# Side-chain preferences of a nanobody against a DUF559 domain protein

A site built from helices and strands presents a mixed chemical problem: a binder must cover nonpolar side chains while finding partners for the charges and backbone groups that it removes from water. The site considered here belonged to a DUF559 domain-containing protein from Alphaproteobacteria, and the binder was a nanobody. All structures and effects on binding were computed, and none was measured.

Target sequence: MSRIAVARRLRRDQTHAEARLWTLVRGRRLADAKFRRQVPIGRYVADFVCLEARLIIEIDGGAHDAEEAQLKDLERTAVLESFGYHLIRFSNGQVLNAPGEVCDVIVATLRAARA

Starting nanobody: EVQLLESGGGEVQPGGSLRLSCAASGFTFRIKVMSWYRQAPGKQREWVSYITILGRTSYAESVKGRFTISRDNAKNTLYLQMSSLRAEDTAVYYCAKLLYWNNDLKNERYYDVWGQGTLVTVKP

Predicted complex (target, then binder):
Amino acid sequence: MSRIAVARRLRRDQTHAEARLWTLVRGRRLADAKFRRQVPIGRYVADFVCLEARLIIEIDGGAHDAEEAQLKDLERTAVLESFGYHLIRFSNGQVLNAPGEVCDVIVATLRAARA
Amino acid sequence: EVQLLESGGGEVQPGGSLRLSCAASGFTFRIKVMSWYRQAPGKQREWVSYITILGRTSYAESVKGRFTISRDNAKNTLYLQMSSLRAEDTAVYYCAKLLYWNNDLKNERYYDVWGQGTLVTVKP
């Protein structure tokens, strides 16, 4: 499989996973939490945010085996947490193939975040 | 700023017990998955146990039934109660904070903050 074909497949999976996650969280479907999409926080744009719980959900569509990608992920996380947010991340595969587990983690995190 | 500080290590006889503590600061402790890892001399660091944000626990086979992980969210403290200690439990024990949720909570690459460790020595 060419590198171009791999990149196209990964982008398609990311788009599908984002749409799937939105269907799971929209309309206060999980623990009555209001999620918003594409929320600017500092210099970053967060995929999904529950403002009341200060919870960010992101879909990690890439491999994090490369040291450079790991360092950028750590920096992004540190910046978003400095604004008071807690981040959780799921892979495309988790969202597409194990949505029940994804929902369980989100609900558990929301309940733990709510004092 | 984010810190994990282990304590409670020491020397103990075989069959003995120890309780390790990990004081956490600089982050919202109650919403993080936490783990204990250990590293014996000359060996790779290995996962021991994790506890999720709602208190679900998991243990390495080598410690099941002997070790109990717990957390006190009011005190921002993670614990490891160790019982029936054996010589092979001799190691530096590390507290670690998970960066983000994934399908492999035992993969150390996903733990971004680590304590300095506390030494547990089980005498021969």
């Amino acid at each position: 499989m060419s590198r171009i074909a791999v990149a196209r497949r990964l982008r398609r999976d990311q788009t599908h996973a984002e749409a799937r996650l939105w269907t799971l969280v929209r309309g206060r479907r999980l623990a009555d939490a209001k999620f918003r999409r594409q929320v600017p926080i500092g210099r970053y744009v967060a995929d999904f945010v529950c403002l009341e719980a200060r919870l960010i959900i992101e879909i990690d569509g890439g491999a994090h085996d490369a040291e450079e990608a790991q360092l950028k992920d750590l920096e992004r996380t540190a910046v978003l947490e400095s604004f008071g947010y807690h981040l959780i991340r799921f892979s495309n595969g988790q969202v597409l193939n194990a949505p029940g587990e994804v929902c369980d983690v989100i609900v558990a995190t929301l309940r733990a975040a709510r004092a | 700023e984010v810190q994990l500080l282990e304590s409670g290590g020491g020397e103990v006889q075989p069959g003995g017990s120890l309780r390790l503590s990990c004081a956490a600061s600089g982050f919202t402790f109650r919403i993080k998955v936490m783990s204990w890892y250990r590293q014996a001399p000359g060996k790779q660091r290995e996962w021991v146990s994790y506890i999720t944000i709602l208190g679900r626990t998991s243990y390495a086979e080598s410690v099941k039934g002997r070790f109990t992980i717990s957390r006190d969210n009011a005190k921002n403290t993670l614990y490891l109660q160790m019982s029936s200690l054996r010589a092979e439990d001799t190691a530096v024990y590390y507290c670690a904070k998970l960066l983000y949720w994934n399908n492999d909570l035992k993969n150390e690459r996903y733990y971004d903050v680590w304590g300095q460790g506390t030494l547990v020595t089980v005498k021969p």

Residues were numbered sequentially along each chain, without an antibody numbering scheme. In the starting model, the nanobody's CDR1 loop met target E81, H86 and A112, and CDR2 lay against A108 and T109. CDR3 spanned the target helix bearing L74 and T77 and the strand bearing R89 and F90. Each mutant was compared with its parent, the best design up to that point.

## Polar contacts with target E81 and Q94

The substitution K32Y replaced a CDR1 lysine that formed a salt bridge with target E81. Computed binding went down, and the parent was retained. The mutant could not be placed reliably on the target, so its contacts were unknown. A neutral tyrosine cannot supply the countercharge to a glutamate, which was the simplest explanation.

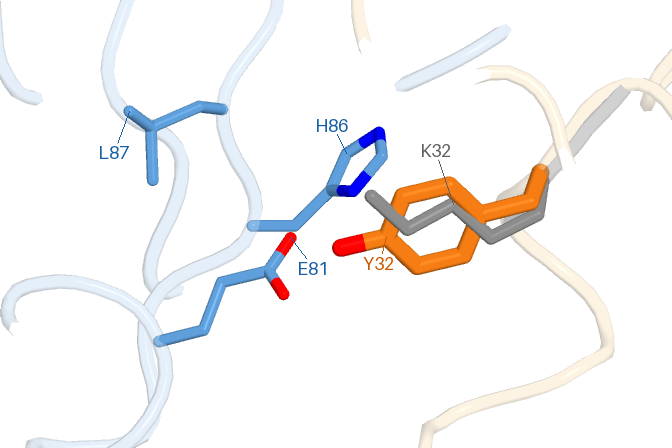
K32Y is overlaid on the parent's pose, with the old side chain in gray, the new one in orange and target E81, H86 and L87 in blue. In every panel, a dashed line is a polar contact in that particular model; some don't hold up in repeat predictions, and the text doesn't count them.

In CDR3, N103 rested against target Q94, and N103Q lengthened it by one methylene group while preserving the amide. The result was a predicted loss. No dependable binding geometry emerged, although the longer, more flexible side chain may have held its amide in a less suitable place.

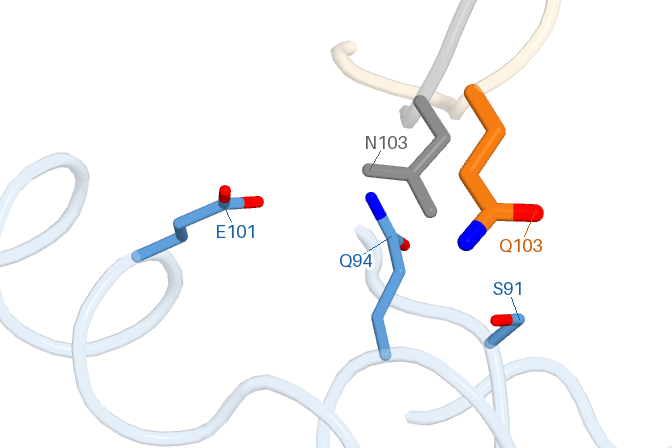
N103Q is shown with target S91, Q94 and E101.

## CDR1 against target H86 and A112

Binder I31 made nonpolar contact with target H86 and A112. I31T, which kept the branched shape but introduced a hydroxyl in a smaller side chain, lowered computed binding. The arrangement of this complex was uncertain. Threonine probably offered too little nonpolar surface to the histidine ring and the alanine methyl group.

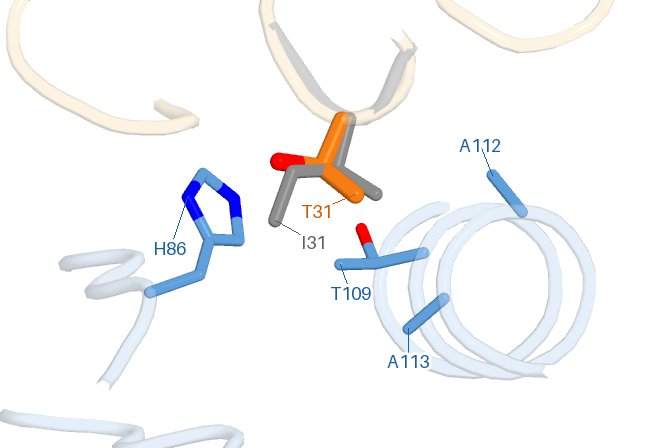
I31T is overlaid on the parent's pose near target H86, T109, A112 and A113.

I31M exchanged the same isoleucine, beside target H86 and A112, for a longer, unbranched residue. It gave a large predicted gain, and this mutant became the parent. M31 kept both contacts and also reached target A113. Elsewhere, binder R30 gained a hydrogen bond to the backbone of target A115, and binder Y100 both touched and hydrogen-bonded to target D73. The flexible methionine may have filled the space more completely and let the whole nanobody settle closer.

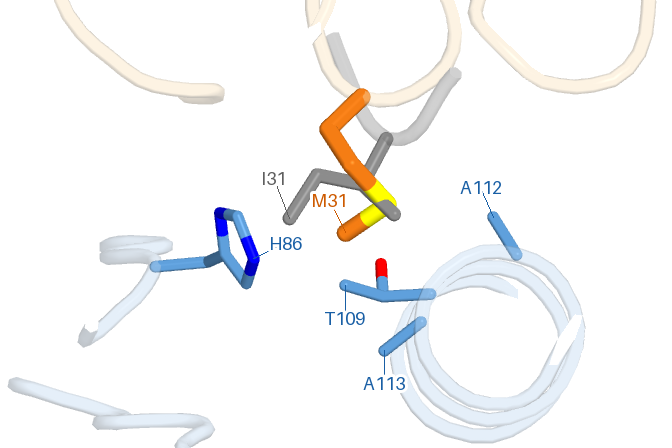
I31M is shown with target H86, T109, A112 and A113.

## The target's strand and C-terminus

W101, in CDR3, lay against target I88, R89, F90, Q94 and V105, and its backbone was hydrogen-bonded to that of R89. With W101Y, computed binding went up, and the substitution was carried forward alongside I31M.

The tyrosine kept the backbone bond and the contacts with I88, F90 and V105. Binder R30 came to rest against target A112 and A115, and binder I53 against A108, whereas binder T28 lost contact with H86. The smaller ring apparently covered the hydrophobic part of the patch while allowing the other loops to adjust.

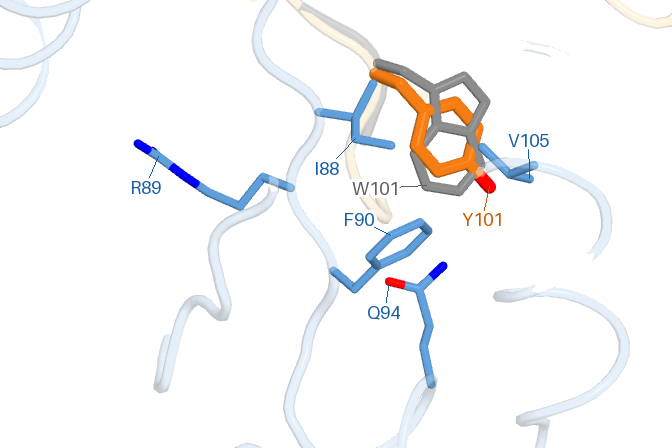
W101Y is shown with target I88, R89, F90, Q94 and V105.

R30W placed an indole in CDR1, where arginine had touched target A112 and A115 and hydrogen-bonded to the backbone of both. A large predicted loss followed, and the model found no convincing placement for the mutant. Carbonyl groups exposed at the end of a helix suit a flexible, positively charged donor, a role that tryptophan was unlikely to fill.

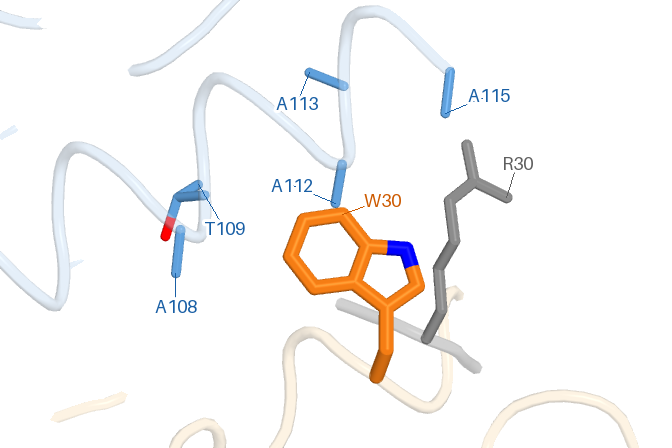
R30W is shown with target residues including A112, A113 and A115.

## CDR3 around target D73, L74, T77 and R89

Binder L99 sat against L74 and T77 on a target helix. L99F enlarged it to an aromatic residue, and computed binding fell sharply. The complex was too uncertain for contacts to be assigned, but the rigid ring may have needed more room than the helix surface allowed.

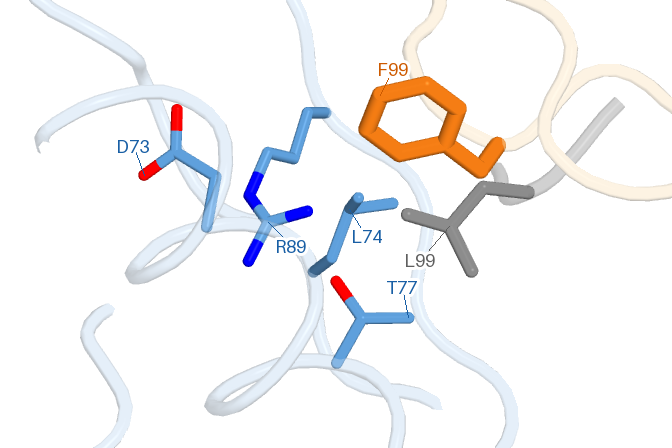
L99F is shown with target D73, L74, T77 and R89.

L99N instead presented target L74 and T77 with a polar side chain of roughly leucine's shape. The predicted loss was again large. N99 still touched L74 but no longer T77. The likely cost lay in holding an amide against a nonpolar surface, partly shielded from water and without a hydrogen-bonding partner on the target.

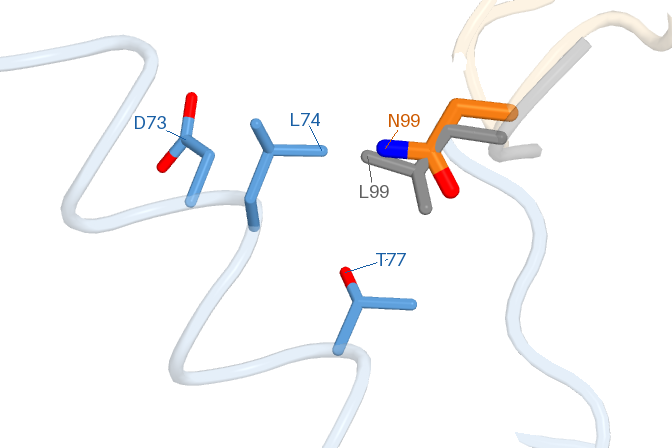
L99N is shown with target D73, L74 and T77.

Binder N102 only grazed target R89, and N102D converted its amide to a carboxylate. Computed binding went down steeply, and the mutant had no well-defined position on the target. The contacts did not explain this result, since an acid near an arginine might have been expected to help. An effect on the conformation of CDR3 was one possibility.

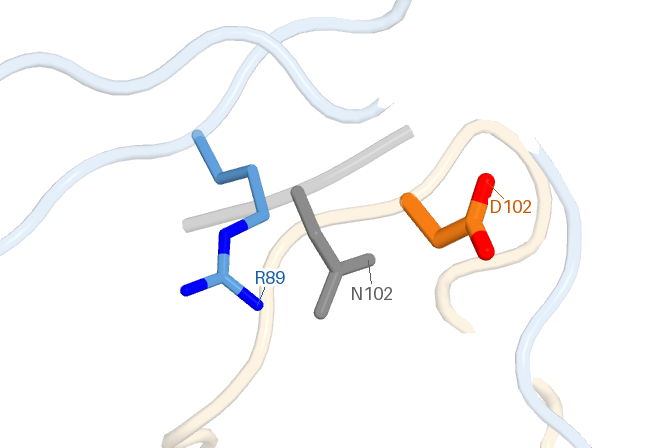
N102D is overlaid on the parent's pose beside target R89.

Y110S removed a CDR3 aromatic ring that made only marginal contact with target H64 and D73. It produced a large predicted loss. The serine had no persistent contact with the target, but so small a change at the interface hardly accounted for the outcome. The tyrosine may have helped to support the loop itself.

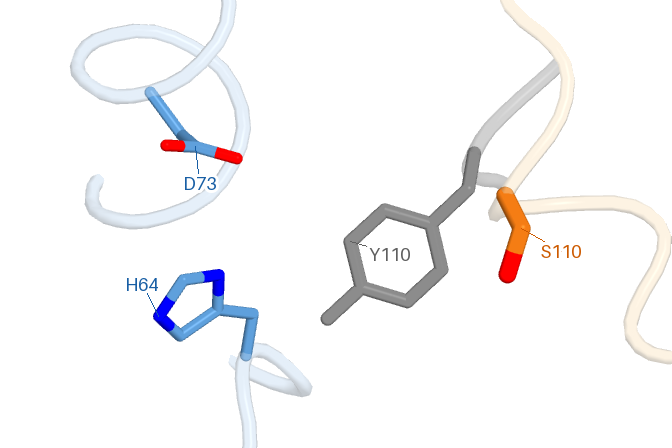
Y110S is shown with target H64 and D73.

## CDR2 beside target A108

Binder L54 leaned on target A108, and L54G removed its side chain altogether. Computed binding rose markedly, and the mutant, now I31M/W101Y/L54G, became the parent. G54 scarcely reached A108, and binder I53 also lost its contact there, while binder T28 regained contact with target H86. These changes alone did not explain the size of the gain. The leucine may have crowded the helix, or glycine may have allowed a more relaxed turn in CDR2.

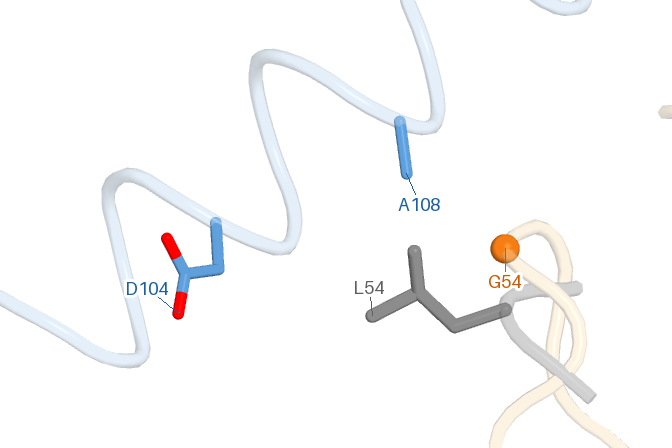
L54G is shown with target D104 and A108.

## CDR3 and CDR1 across the helices and strand

R109, in the binder's CDR3, lay alongside target Q70. The substitution R109P led to a large predicted loss and left the binding geometry unresolved. Besides removing the long, charged side chain, proline restricts the backbone and lacks an amide hydrogen, so the loop may have been distorted. This mutant could not separate those effects.

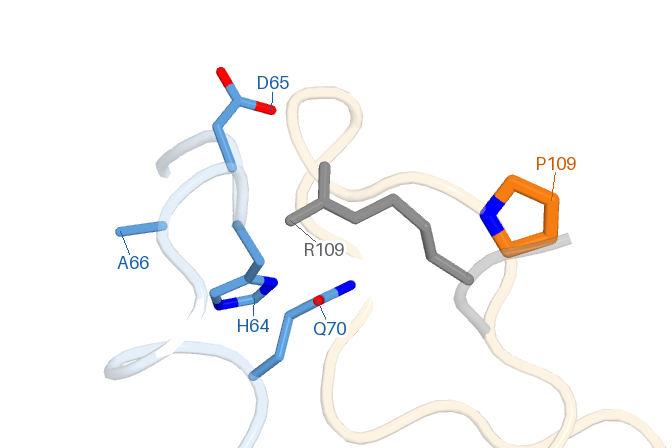
R109P is overlaid on the parent's pose near target H64, D65, A66 and Q70.

Binder Y100 formed hydrogen bonds with target D73 and R89 and lay against both, as well as L87. Y100V left computed binding essentially unchanged, and the parent was kept. The valine made neither hydrogen bond but contacted target T77, L87, I88 and R89. Close contact along the strand seemed to compensate for the polar interactions it gave up.

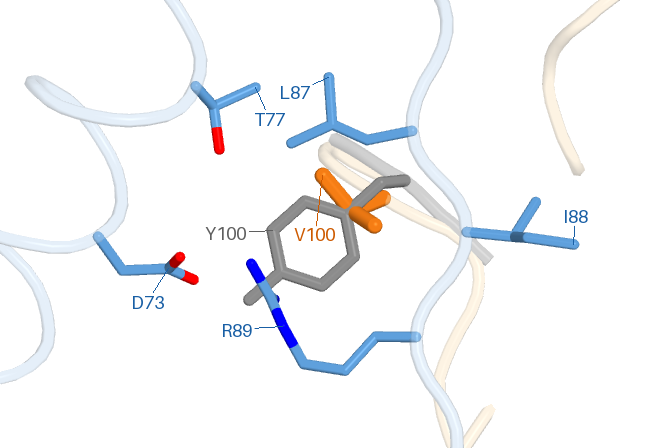
Y100V is shown with target D73, T77, L87, I88 and R89.

In this parent, binder R30 hydrogen-bonded to the backbone of target A112 and A115 and touched A115. Replacing it through R30Y brought a predicted loss. The tyrosine rested on A112 but formed neither bond. Together with R30W, this suggested that aromatic contact was a poor replacement for arginine's interactions with the end of the helix.

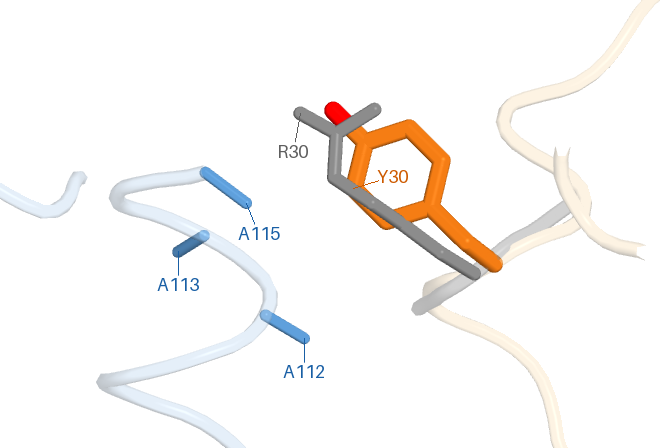
R30Y is shown with target A112, A113 and A115.

Y100T put a small, hydroxyl-bearing residue in place of the binder tyrosine that engaged target D73, L87 and R89. The prediction was about level with that for the parent, which was retained. T100 touched target T77 and L87 and hydrogen-bonded to R89. As with valine, a short branched side chain appeared to find enough alternative contacts to make the ring dispensable.

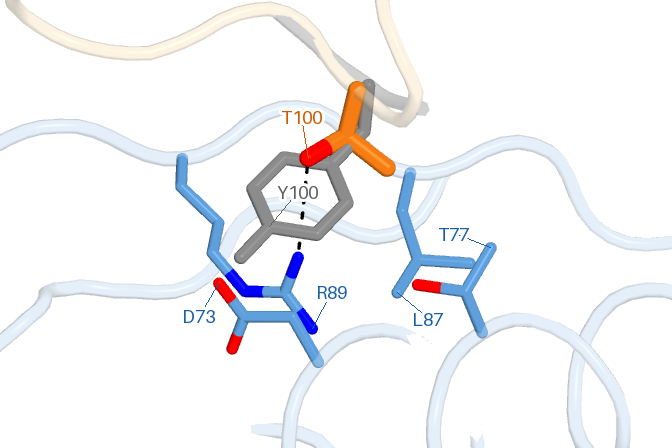
Y100T is shown with target D73, T77, L87 and R89.

Binder Y101 covered target I88, F90 and V105 and shared a backbone hydrogen bond with R89. When Y101M replaced the ring with a flexible chain, computed binding dropped substantially. Methionine preserved the backbone bond and the contacts with I88 and V105 but lost F90, and binder N103 parted from target S91. Both tryptophan and tyrosine had reached F90, which suggested that an aromatic ring mattered here.

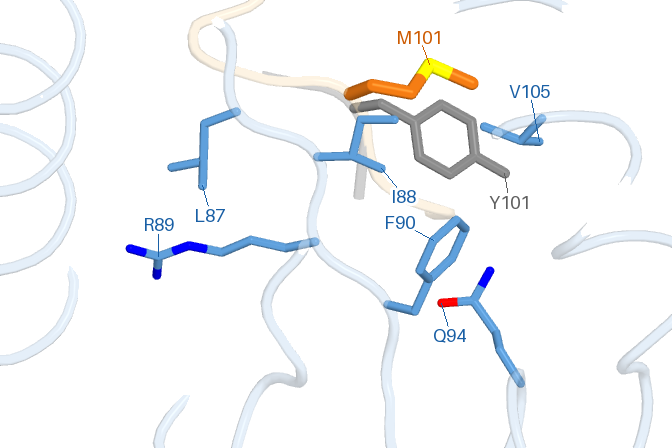
Y101M is shown with target residues including I88, R89, F90 and V105.

In CDR1, T28 touched target H86, and T28Q supplied a longer side chain ending in an amide. There was no appreciable predicted change, so threonine stayed. Q28 maintained the contact and added a hydrogen bond to H86. That bond may only have repaid the cost of displacing water and ordering a flexible side chain.

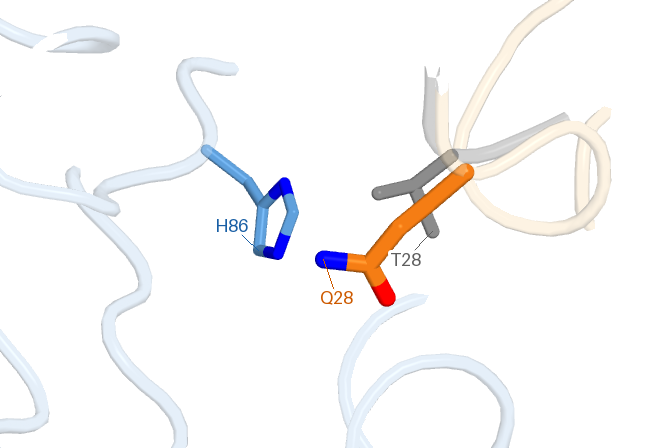
T28Q is shown with target H86.

N103H introduced an imidazole where the binder's asparagine met target S91 and Q94. Computed binding held roughly steady, and the substitution was not adopted. H103 kept contact with S91 alone. Histidine, like asparagine, carries its polar group close to the backbone, which might explain why it was tolerated when glutamine, in an earlier parent, was not.

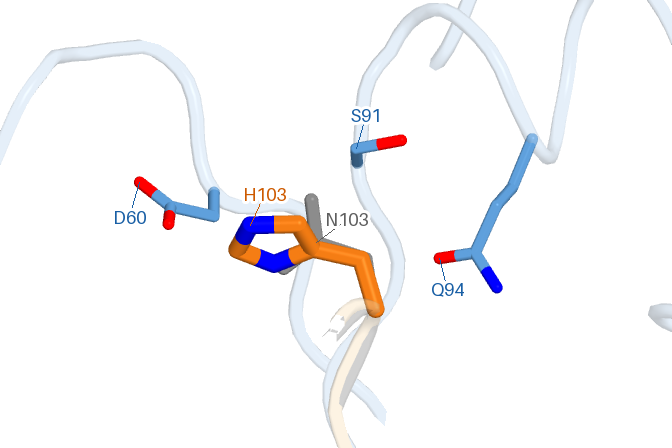
N103H is shown with target D60, S91 and Q94.

L99A trimmed the binder leucine lying against target L74 and T77 to a methyl group. The predicted effect was about neutral, and the parent was retained. A99 only brushed target L74, T77 and E81, while binder Y110 gained contact with target Q70. The losses with phenylalanine and asparagine therefore more probably reflected excess bulk and misplaced polarity than any need for leucine's contacts.

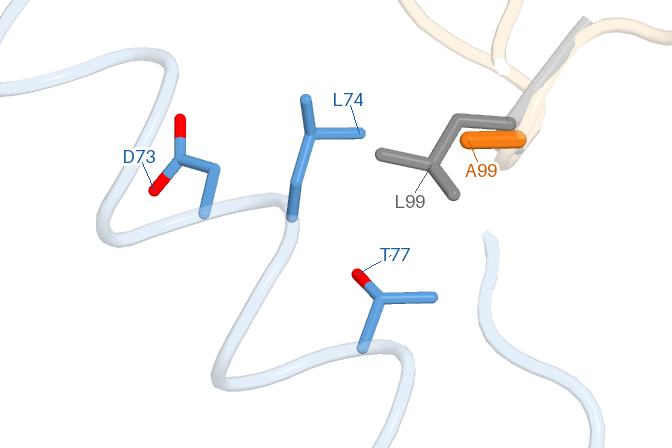
L99A is shown with target D73, L74 and T77.

## The interface as a whole

The best design of the series was I31M/W101Y/L54G. It showed a large predicted gain over the starting nanobody, and its interface was modelled with confidence.

Final sequence: EVQLLESGGGEVQPGGSLRLSCAASGFTFRMKVMSWYRQAPGKQREWVSYITIGGRTSYAESVKGRFTISRDNAKNTLYLQMSSLRAEDTAVYYCAKLLYYNNDLKNERYYDVWGQGTLVTVKP

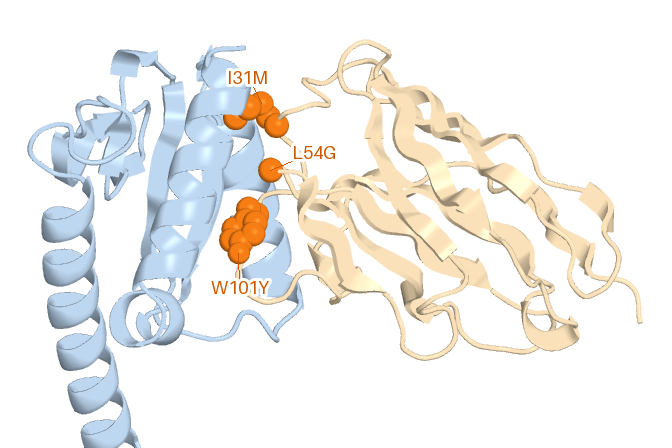
The final complex is shown with the target in pale blue, the binder in pale orange and the side chains changed by I31M/W101Y/L54G as orange spheres.

In CDR1, the predictions favored three adjacent binder residues: R30 donating hydrogen bonds to the target's C-terminal backbone, a long, flexible, nonpolar M31 against target H86, A112 and A113, and K32 paired with target E81. In CDR3 they favored an aromatic residue at 101, tyrosine over tryptophan, covering target I88, F90 and V105 while its backbone bonded to R89. In CDR2, glycine was preferred to leucine at 54.

Other binder positions allowed some choice. Position 99 accepted leucine or alanine, 100 accepted tyrosine, valine or threonine, 103 accepted asparagine or histidine, and 28 accepted threonine or glutamine. The predictions argued against aromatic residues at 30 or 32, threonine at 31, a bulky ring or an amide at 99, methionine at 101 and glutamine at 103. They also favored keeping binder N102, R109 and Y110: although these residues made little direct contact with the target, the single substitution tried at each caused a large predicted loss.